Designing a nanobody against an HPt domain

A leucine on one of the target's helices, with a phenylalanine beside it and acidic residues nearby, is the landmark of this binding site. The target is an HPt domain-containing protein from the bacterial candidate phyla, and the binder is a nanobody. Every structure and outcome here comes from computer prediction, with nothing measured in an assay.

Target sequence: MDYDLSSLEELFGKDSDDFKDILKSFIVDYDQRYPLLEKAVKERDFEQISKLAHAFKSVVGNFNLQELIEISKKIEYFGKNRILNDEESTLDALFIQFSEKIKDFRKYIENRYDLK

Starting nanobody: QVQLQESGGGLVQAGGSLRLSCAKSGRTNISVRSGWFRQAPGKEREFVAAISTSDDRTNYADSVKGRFTILRDKGMNTAYLQMNSLEPEDTAVYYCAAIVIDPSGHFLSLFWGQGTQVTVSS

Predicted structure:
Amino acid sequence: MDYDLSSLEELFGKDSDDFKDILKSFIVDYDQRYPLLEKAVKERDFEQISKLAHAFKSVVGNFNLQELIEISKKIEYFGKNRILNDEESTLDALFIQFSEKIKDFRKYIENRYDLK
Amino acid sequence: QVQLQESGGGLVQAGGSLRLSCAKSGRTNISVRSGWFRQAPGKEREFVAAISTSDDRTNYADSVKGRFTILRDKGMNTAYLQMNSLEPEDTAVYYCAAIVIDPSGHFLSLFWGQGTQVTVSS
């Protein structure tokens, strides 16, 4: 999956400690919220699904991650309307797609910016 | 919501100077970087200059080093781009950009201005 962080990189400057700190904050937030969303999907806790998907939508929007924005919007919609499936998708399939893509992004930034 | 408003663009002769301003308005939490990009007709938007609001460190595209200076007003939410020794190749729409962090420190937002035209004639 291609990620285009070039405008952010250029505004911060190469090897910026400030940009690395922001990316580390994303990882901390991801590590805290992702298990909660996973649990909410497993338990069909639609209120938490909606709230957590909304929070992820905002975070991935800051990085212009268009695919993750769209998936997060759908998961939020399913949570708000208490939907398990529609003609196009299921909540479980949406979460699997979300899980694969958000984990890939987390791994990408960790490796690219040497955050560990 | 943060809004950015550019001013100071216009027509100038080669070798001349212009100063662009970018005023930031609306609710601002922590402004980490301010910067300028430009886009000439038929070309991709390219980076020009950026400044850190914490320590005033700057970085510039190679094509403008020594000719352009980015500045900010420490007491105000305004960034400036001083452009000297302008060349016809500097003709472009100039966009200001800003990165803002929310109070929790966990989310950033990138905002863009509407752009201001700079035209450098021979």

Numbering runs sequentially along each chain, without an antibody scheme. In the starting model, the binder's Phe37, Ala50, Ala97 and Ile99 surround target Leu11, while its Arg33 forms a salt bridge with target Asp18. Substitutions are always in the binder, and each variant is compared with the template, the best design so far.

1. Would the G105T variant be a stronger or a weaker candidate for binding the target? Result: Neither; it is predicted to be equivalent. Gly105 in CDR3 grazes target Ser25, and threonine merely brushes the target's Asp29 and Arg33 instead. Binder Leu108 stops packing against target Asn62. One marginal contact replaces another, and the template is unchanged.

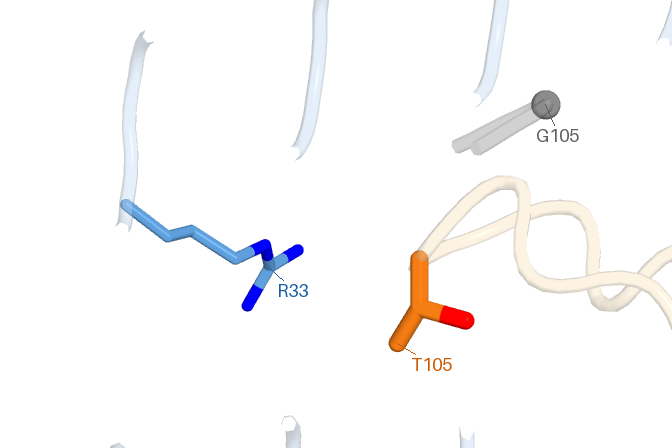
G105T near target Arg33, with the old binder laid onto the new pose; close-ups show old side chains in gray, new ones in orange and target residues in blue. These views use one predicted model apiece and draw its polar contacts as dashes; some don't hold up in repeat predictions, and the text doesn't count them.

2. Does the G35A variant bind more tightly or more loosely than the template? Result: More loosely, by prediction. Gly35 in CDR1 lies just within reach of target Leu11, and with alanine there the model finds no reliable binding arrangement. Even a methyl group may crowd the space that the leucine occupies. Glycine stays.

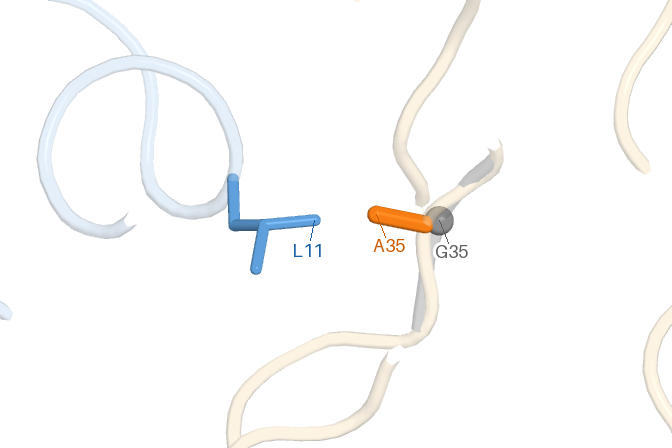
G35A beside target Leu11, laid onto the template's pose.

3. In which direction does S54A/S109Y/L110W push binding? Result: Downward, in the model. Ser54 in CDR2 has no lasting contact, while in CDR3 Ser109 skims target Asn62 and Leu110 rests on target Leu8. The variant cannot be placed with confidence and is dropped. Two adjacent aromatic rings may be too bulky, though no single substitution can be blamed.

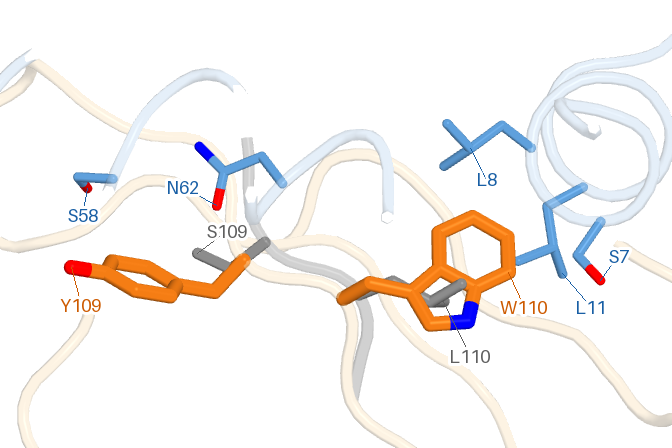
L110W and S109Y near target Leu8, Leu11 and Asn62, laid onto the template's pose.

4. Is the F107R variant worse at binding than the template? Result: No, it is predicted to be far better. Phe107 in CDR3 packs against target Val59, whereas arginine forms a salt bridge with target Asp29. The binder also shifts: its Arg33 gains a salt bridge with target Asp15, Phe37 reaches target Leu8, and Phe47 makes a backbone hydrogen bond with target Ser7. Some contacts with target Phe12 and Leu8 are given up. A long, positive side chain probably suits this acidic surface, and the repositioning may share in the gain. This variant becomes the template.

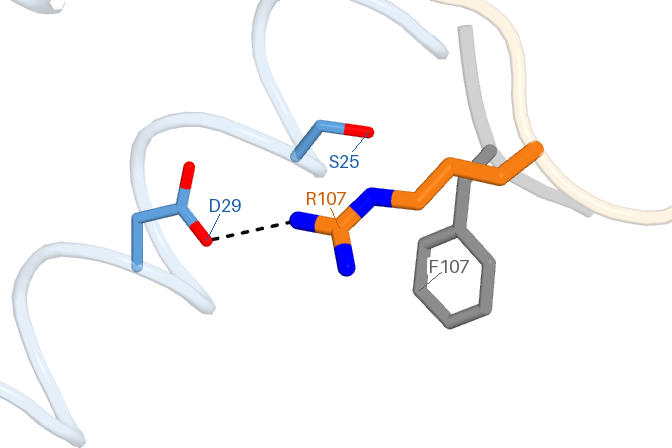
F107R with target Ser25 and Asp29, the old binder laid onto the new pose.

5. Does A50L/R57Q/S109F make this nanobody a better binder? Result: No, a far worse one in the prediction. Ala50 in CDR2 sits against target Leu11, Arg57 has no consistent partner, and Ser109 just touches target Ile22. No credible complex emerges, so the template stands. A leucine at 50 could crowd target Leu11, but its effect is not isolated.

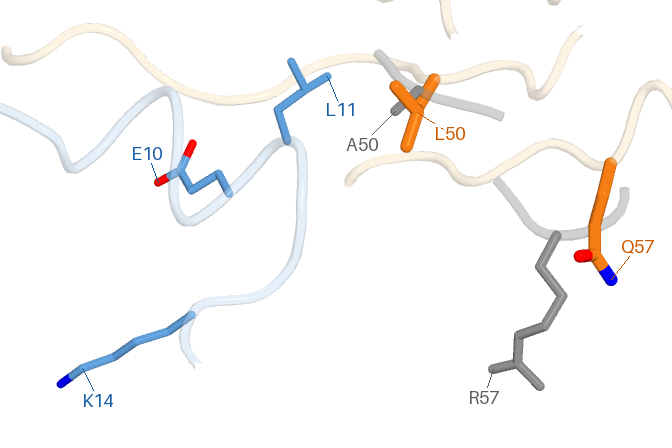
A50L and R57Q with target Glu10, Leu11 and Lys14.

6. Is the interaction likely to be reinforced by S34P/I99N/L108E? Result: No, it is predicted to be badly undermined. Ser34 in CDR1 grazes target Leu11, Ile99 covers target Leu11 and Phe12, and Leu108 lies on target Asp18 and Ile22. The variant has no dependable pose and is discarded. Each change is plausibly costly: proline constrains the backbone, asparagine is polar for a greasy patch, and glutamate brings negative charge toward an aspartate.

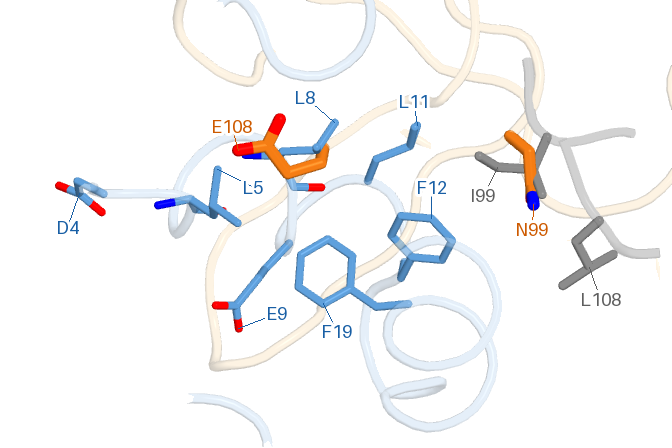
L108E and I99N near target Leu8, Leu11 and Phe12, laid onto the template's pose.

7. Would R57F/I99V/R107N give a stronger or a weaker candidate? Result: Much weaker, the model suggests. Arg57 has no regular contact to lose, but position 99 faces target Leu11 and Phe12, and Arg107 pairs with target Asp29. Short, neutral asparagine cannot make that salt bridge, which may be why no convincing pose appears, although three things change together. None is kept.

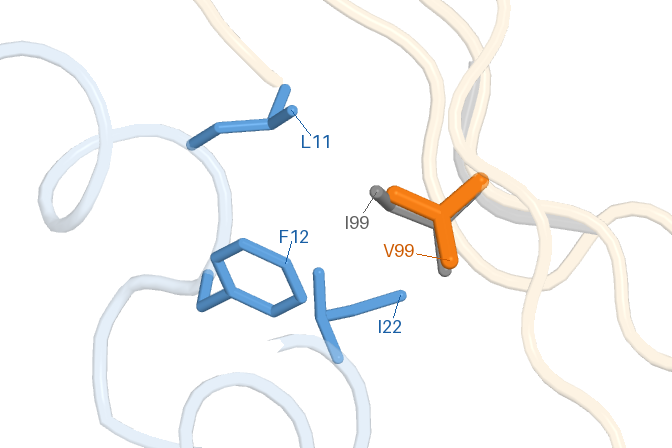
I99V with target Leu11, Phe12 and Ile22, laid onto the template's pose.

8. Does the A97V variant bind more tightly or more loosely than the template? Result: Neither; it is expected to bind about as well. Ala97 in CDR3 only just reaches target Leu11, and valine packs against it fully. The extra nonpolar bulk fits but brings no clear gain, so the template remains.

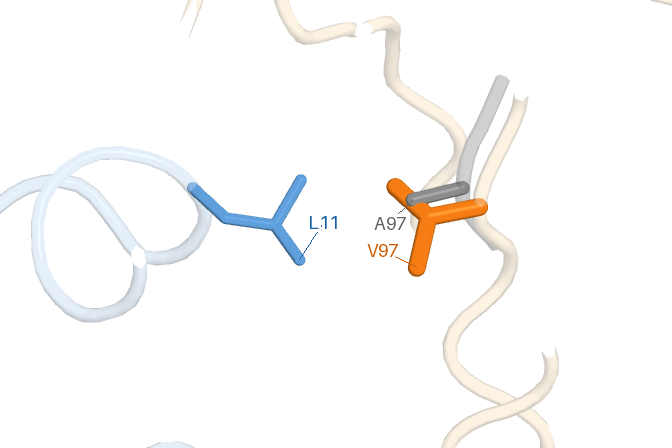
A97V beside target Leu11.

9. In which direction does A97V/I99V/H106R push binding? Result: Upward, according to the prediction. Val97 closes on target Leu11, and Val99 keeps isoleucine's contacts with target Leu11 and Phe12. Position 106 has no steady partner as either histidine or arginine. Binder Arg107 now leans on target Ser25, and Trp112 hydrogen-bonds to the side chain of target Asn62 instead of its backbone, while Leu110 loses a backbone bond to that residue. Since A97V alone makes no clear difference, the gain seems to need at least one of its companions. All three enter the template.

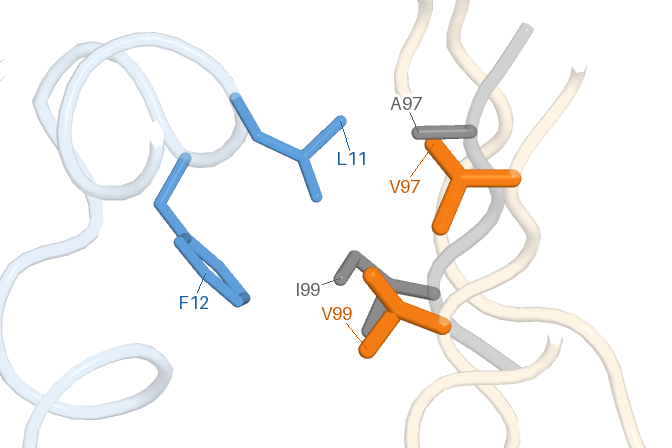
I99V and A97V with target Leu11 and Phe12.

10. Is the S52K/V100L/L108M variant worse at binding than the template? Result: No, they are predicted to be comparable. Lysine at 52 in CDR2 adds a salt bridge with target Asp15 where serine had no contact, and position 100 stays out of the interface. Methionine reproduces Leu108's packing on target Asp18 and Ile22 and its backbone bond to target Ser25. However, Val99 loses its hold on target Leu11, perhaps offsetting the new bridge. The template is retained.

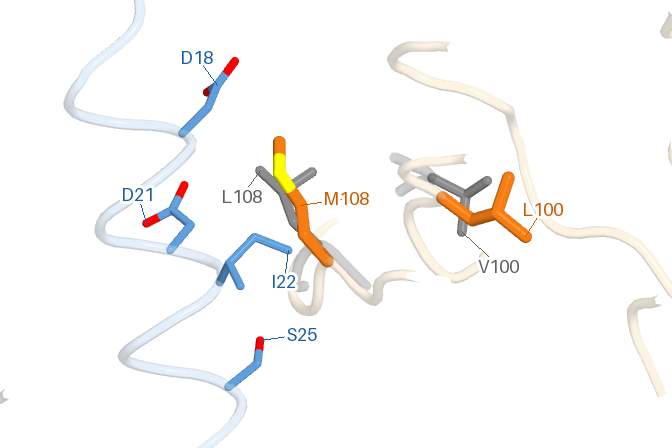
L108M and V100L with target Asp18, Asp21, Ile22 and Ser25.

11. Does R33K/G35W/A50S make this nanobody a better binder? Result: No, the model rates it far worse. Binder Arg33 does three jobs, bonding to the backbone of target Leu11, packing on target Phe12 and pairing with target Asp15. Gly35 and Ala50 both border target Leu11. The variant finds no trustworthy pose and is set aside. Lysine keeps the charge but lacks arginine's flat bonding group, and tryptophan probably overfills a spot where even alanine fares poorly.

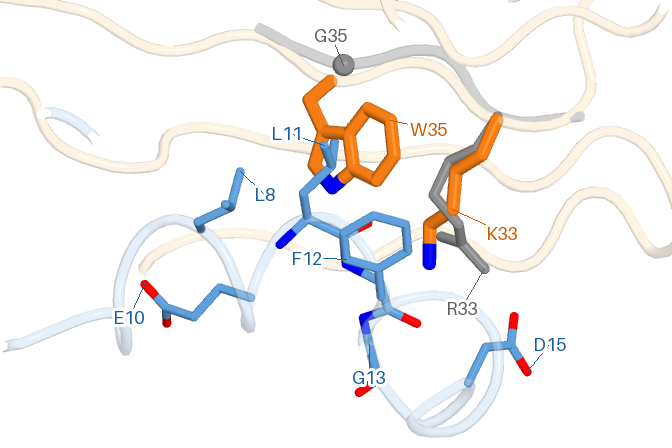
R33K and G35W near target Leu11, Phe12 and Asp15, laid onto the template's pose.

12. Is the interaction likely to be reinforced by R33H/D102N/R107Q? Result: No, it is expected to be severely weakened. Asp102 in CDR3 has no stable contact, but binder Arg33 bridges to target Asp15, and Arg107 lies along target Ser25 and Val28. With both arginines replaced, the placement is uncertain, plausibly because two positive charges are lost against an acidic face. The template holds.

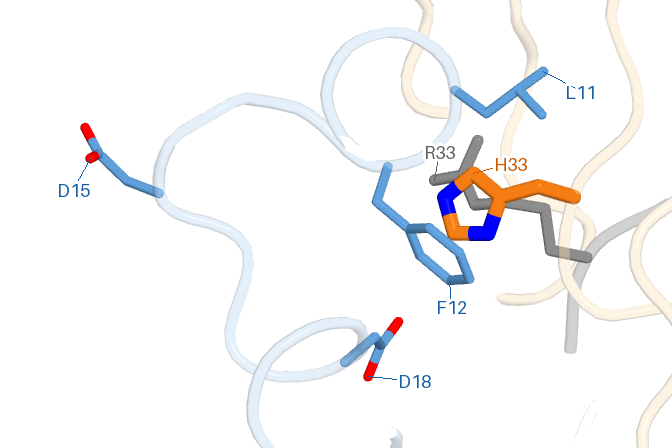
R33H with target Leu11, Phe12, Asp15 and Asp18.

13. Would the S109F variant be a stronger or a weaker candidate? Result: Neither; the two look equivalent in the model. Phenylalanine, like serine, hardly meets target Ile22, though binder Arg107 gains a hydrogen bond to target Ser25. The substitution is not adopted, but its tolerance here suggests that the loss in variant 5 owes more to A50L or R57Q.

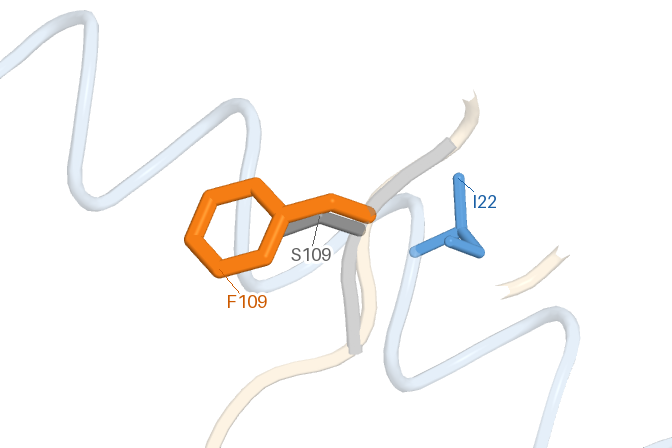
S109F beside target Ile22.

14. Does the V97F variant bind more tightly or more loosely than the template? Result: Far more loosely, by prediction. Val97 fits against target Leu11, and phenylalanine leaves the model without a settled complex. Alanine and valine both work here, so the ring probably exceeds the room available. Valine stays.

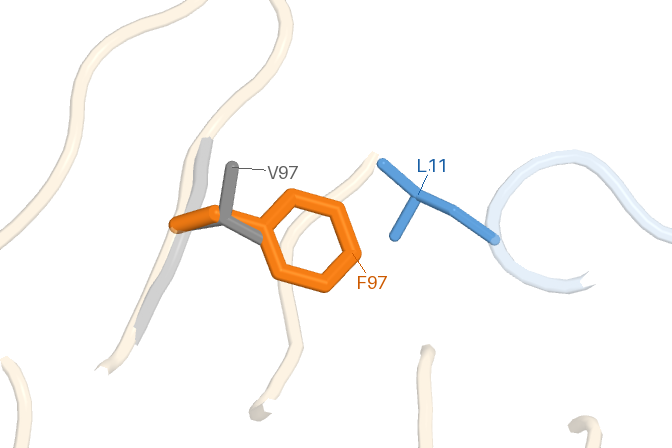
V97F beside target Leu11, laid onto the template's pose.

15. In which direction does S34I/R107Q/L108M push binding? Result: Sharply downward, as computed. Position 34 has no steady contact before or after. Gln107 hydrogen-bonds to target Asp29 in place of arginine's packing on target Ser25 and Val28. Met108 keeps its packing but lacks the backbone bond to target Ser25, and binder Arg33 loses its bridge to target Asp15. Because L108M is tolerated in variant 10, suspicion falls mainly on the other two substitutions. The variant is dropped.

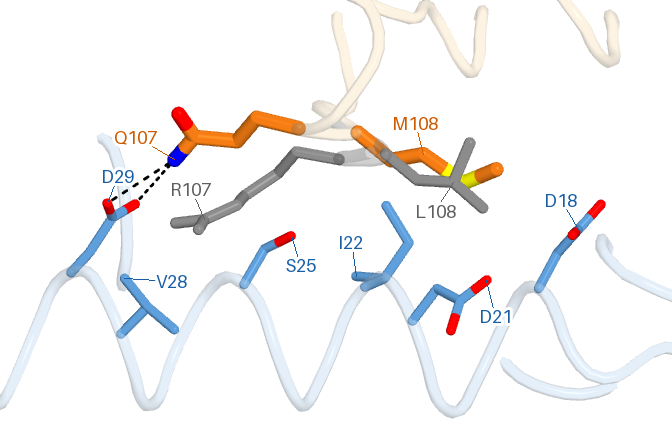
L108M and R107Q with target Asp18, Ile22, Ser25, Val28 and Asp29.

16. Is the R33W/G35Y/R107M variant worse at binding than the template? Result: Yes, it is predicted to be far worse. The arginines that meet target Asp15 and Ser25 both give way to uncharged residues, and a large ring replaces the glycine next to target Leu11. No reliable pose results, perhaps through both lost charge and crowding. Nothing is carried forward.

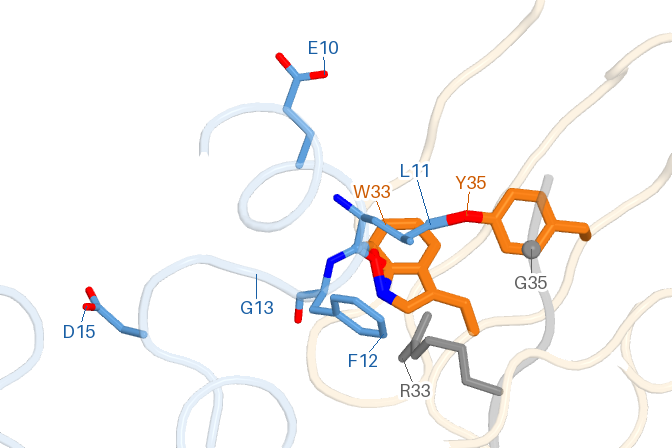
R33W and G35Y with target Leu11, Phe12 and Asp15.

17. Does L110R make this nanobody a better binder? Result: No, a much worse one in the model. Leu110 nestles against target Leu8, Ile22 and Asn62, whereas arginine offers only a hydrogen bond to the backbone of Asn62. The binder shifts, its Arg33 trading target Asp15 for Asp18, its Phe37 leaving target Leu8 and its Phe47 losing the bond to target Ser7. This largely nonpolar spot seems ill suited to a charge, so leucine stays.

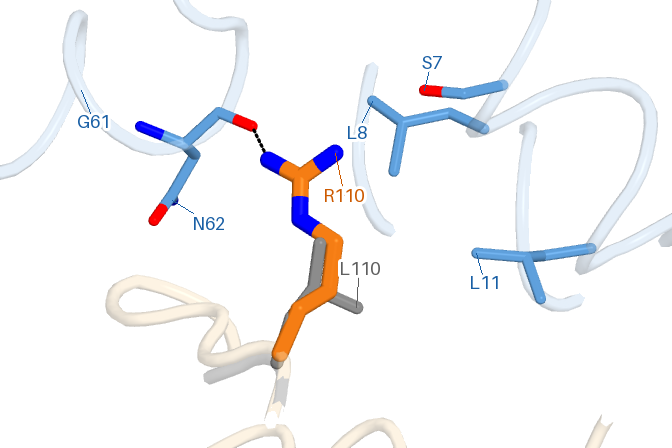
L110R with target Leu8, Leu11 and Asn62, the old binder laid onto the new pose.

18. Is the interaction likely to be reinforced by V99I? Result: No, it is predicted to be undermined. Both side chains pack on target Leu11 and Phe12, so the differences lie elsewhere. Binder Arg107 leaves target Ser25, Leu110 leaves target Ile22, and Trp112 returns to the backbone of target Asn62. One extra carbon may disturb how CDR3 is seated. This reversal singles out Val99 as a contributor to the gain in variant 9, and valine is kept.

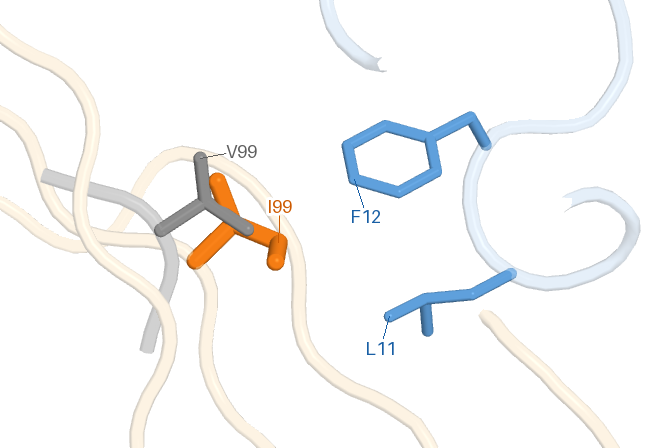
V99I with target Leu11 and Phe12.

19. Would R33F/N59K/R107M give a stronger or a weaker candidate? Result: Far weaker, the prediction suggests. Phenylalanine cannot make binder Arg33's salt bridge with target Asp15, lysine replaces the CDR2 asparagine that bonds to the backbone of target Glu10, and methionine removes the charge at 107. The model cannot place this variant convincingly, and the three effects cannot be separated. The template stands.

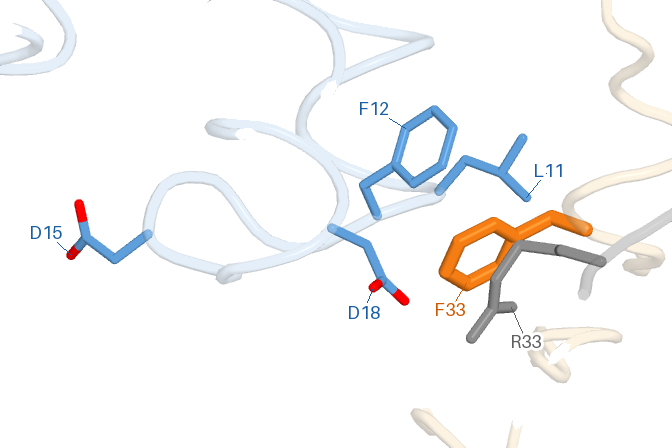
R33F with target Leu11, Phe12, Asp15 and Asp18.

The best design overall is variant 9, which carries A97V/I99V/H106R/F107R. It is predicted to bind far better than the starting nanobody, with moderate confidence in the modelled interface.

Final nanobody: QVQLQESGGGLVQAGGSLRLSCAKSGRTNISVRSGWFRQAPGKEREFVAAISTSDDRTNYADSVKGRFTILRDKGMNTAYLQMNSLEPEDTAVYYCVAVVIDPSGRRLSLFWGQGTQVTVSS

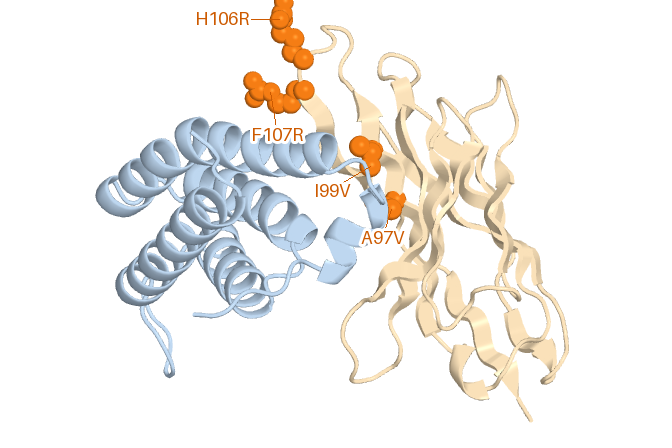
The whole final complex, with the target in pale blue, the binder in pale orange and side chains that differ from the start as orange spheres.

The predictions favor a close-fitting nonpolar cradle for target Leu11, formed by the binder's Phe37, Phe47, Ala50, Val97 and Val99, with Gly35 leaving room. Size matters here: position 97 accepts alanine or valine, and 99 prefers valine to isoleucine. Beside the cradle, nonpolar side chains at 108 and 110 cover target Ile22, with Leu110 also reaching target Leu8.

Around this core, the predictions favor arginine at 107, along the target helix bearing Ser25 and Asp29. They also favor keeping binder Arg33 by target Phe12 and Asp15, although it is only ever replaced alongside other changes. Binder Arg45, Arg57, Asn59 and Trp112 supply further polar contacts in the final model, while positions 105 and 109 tolerate the single substitutions tried. The changes to avoid are added bulk at 35, an aromatic ring at 97, arginine at 110, and combinations that remove the arginines at 33 or 107.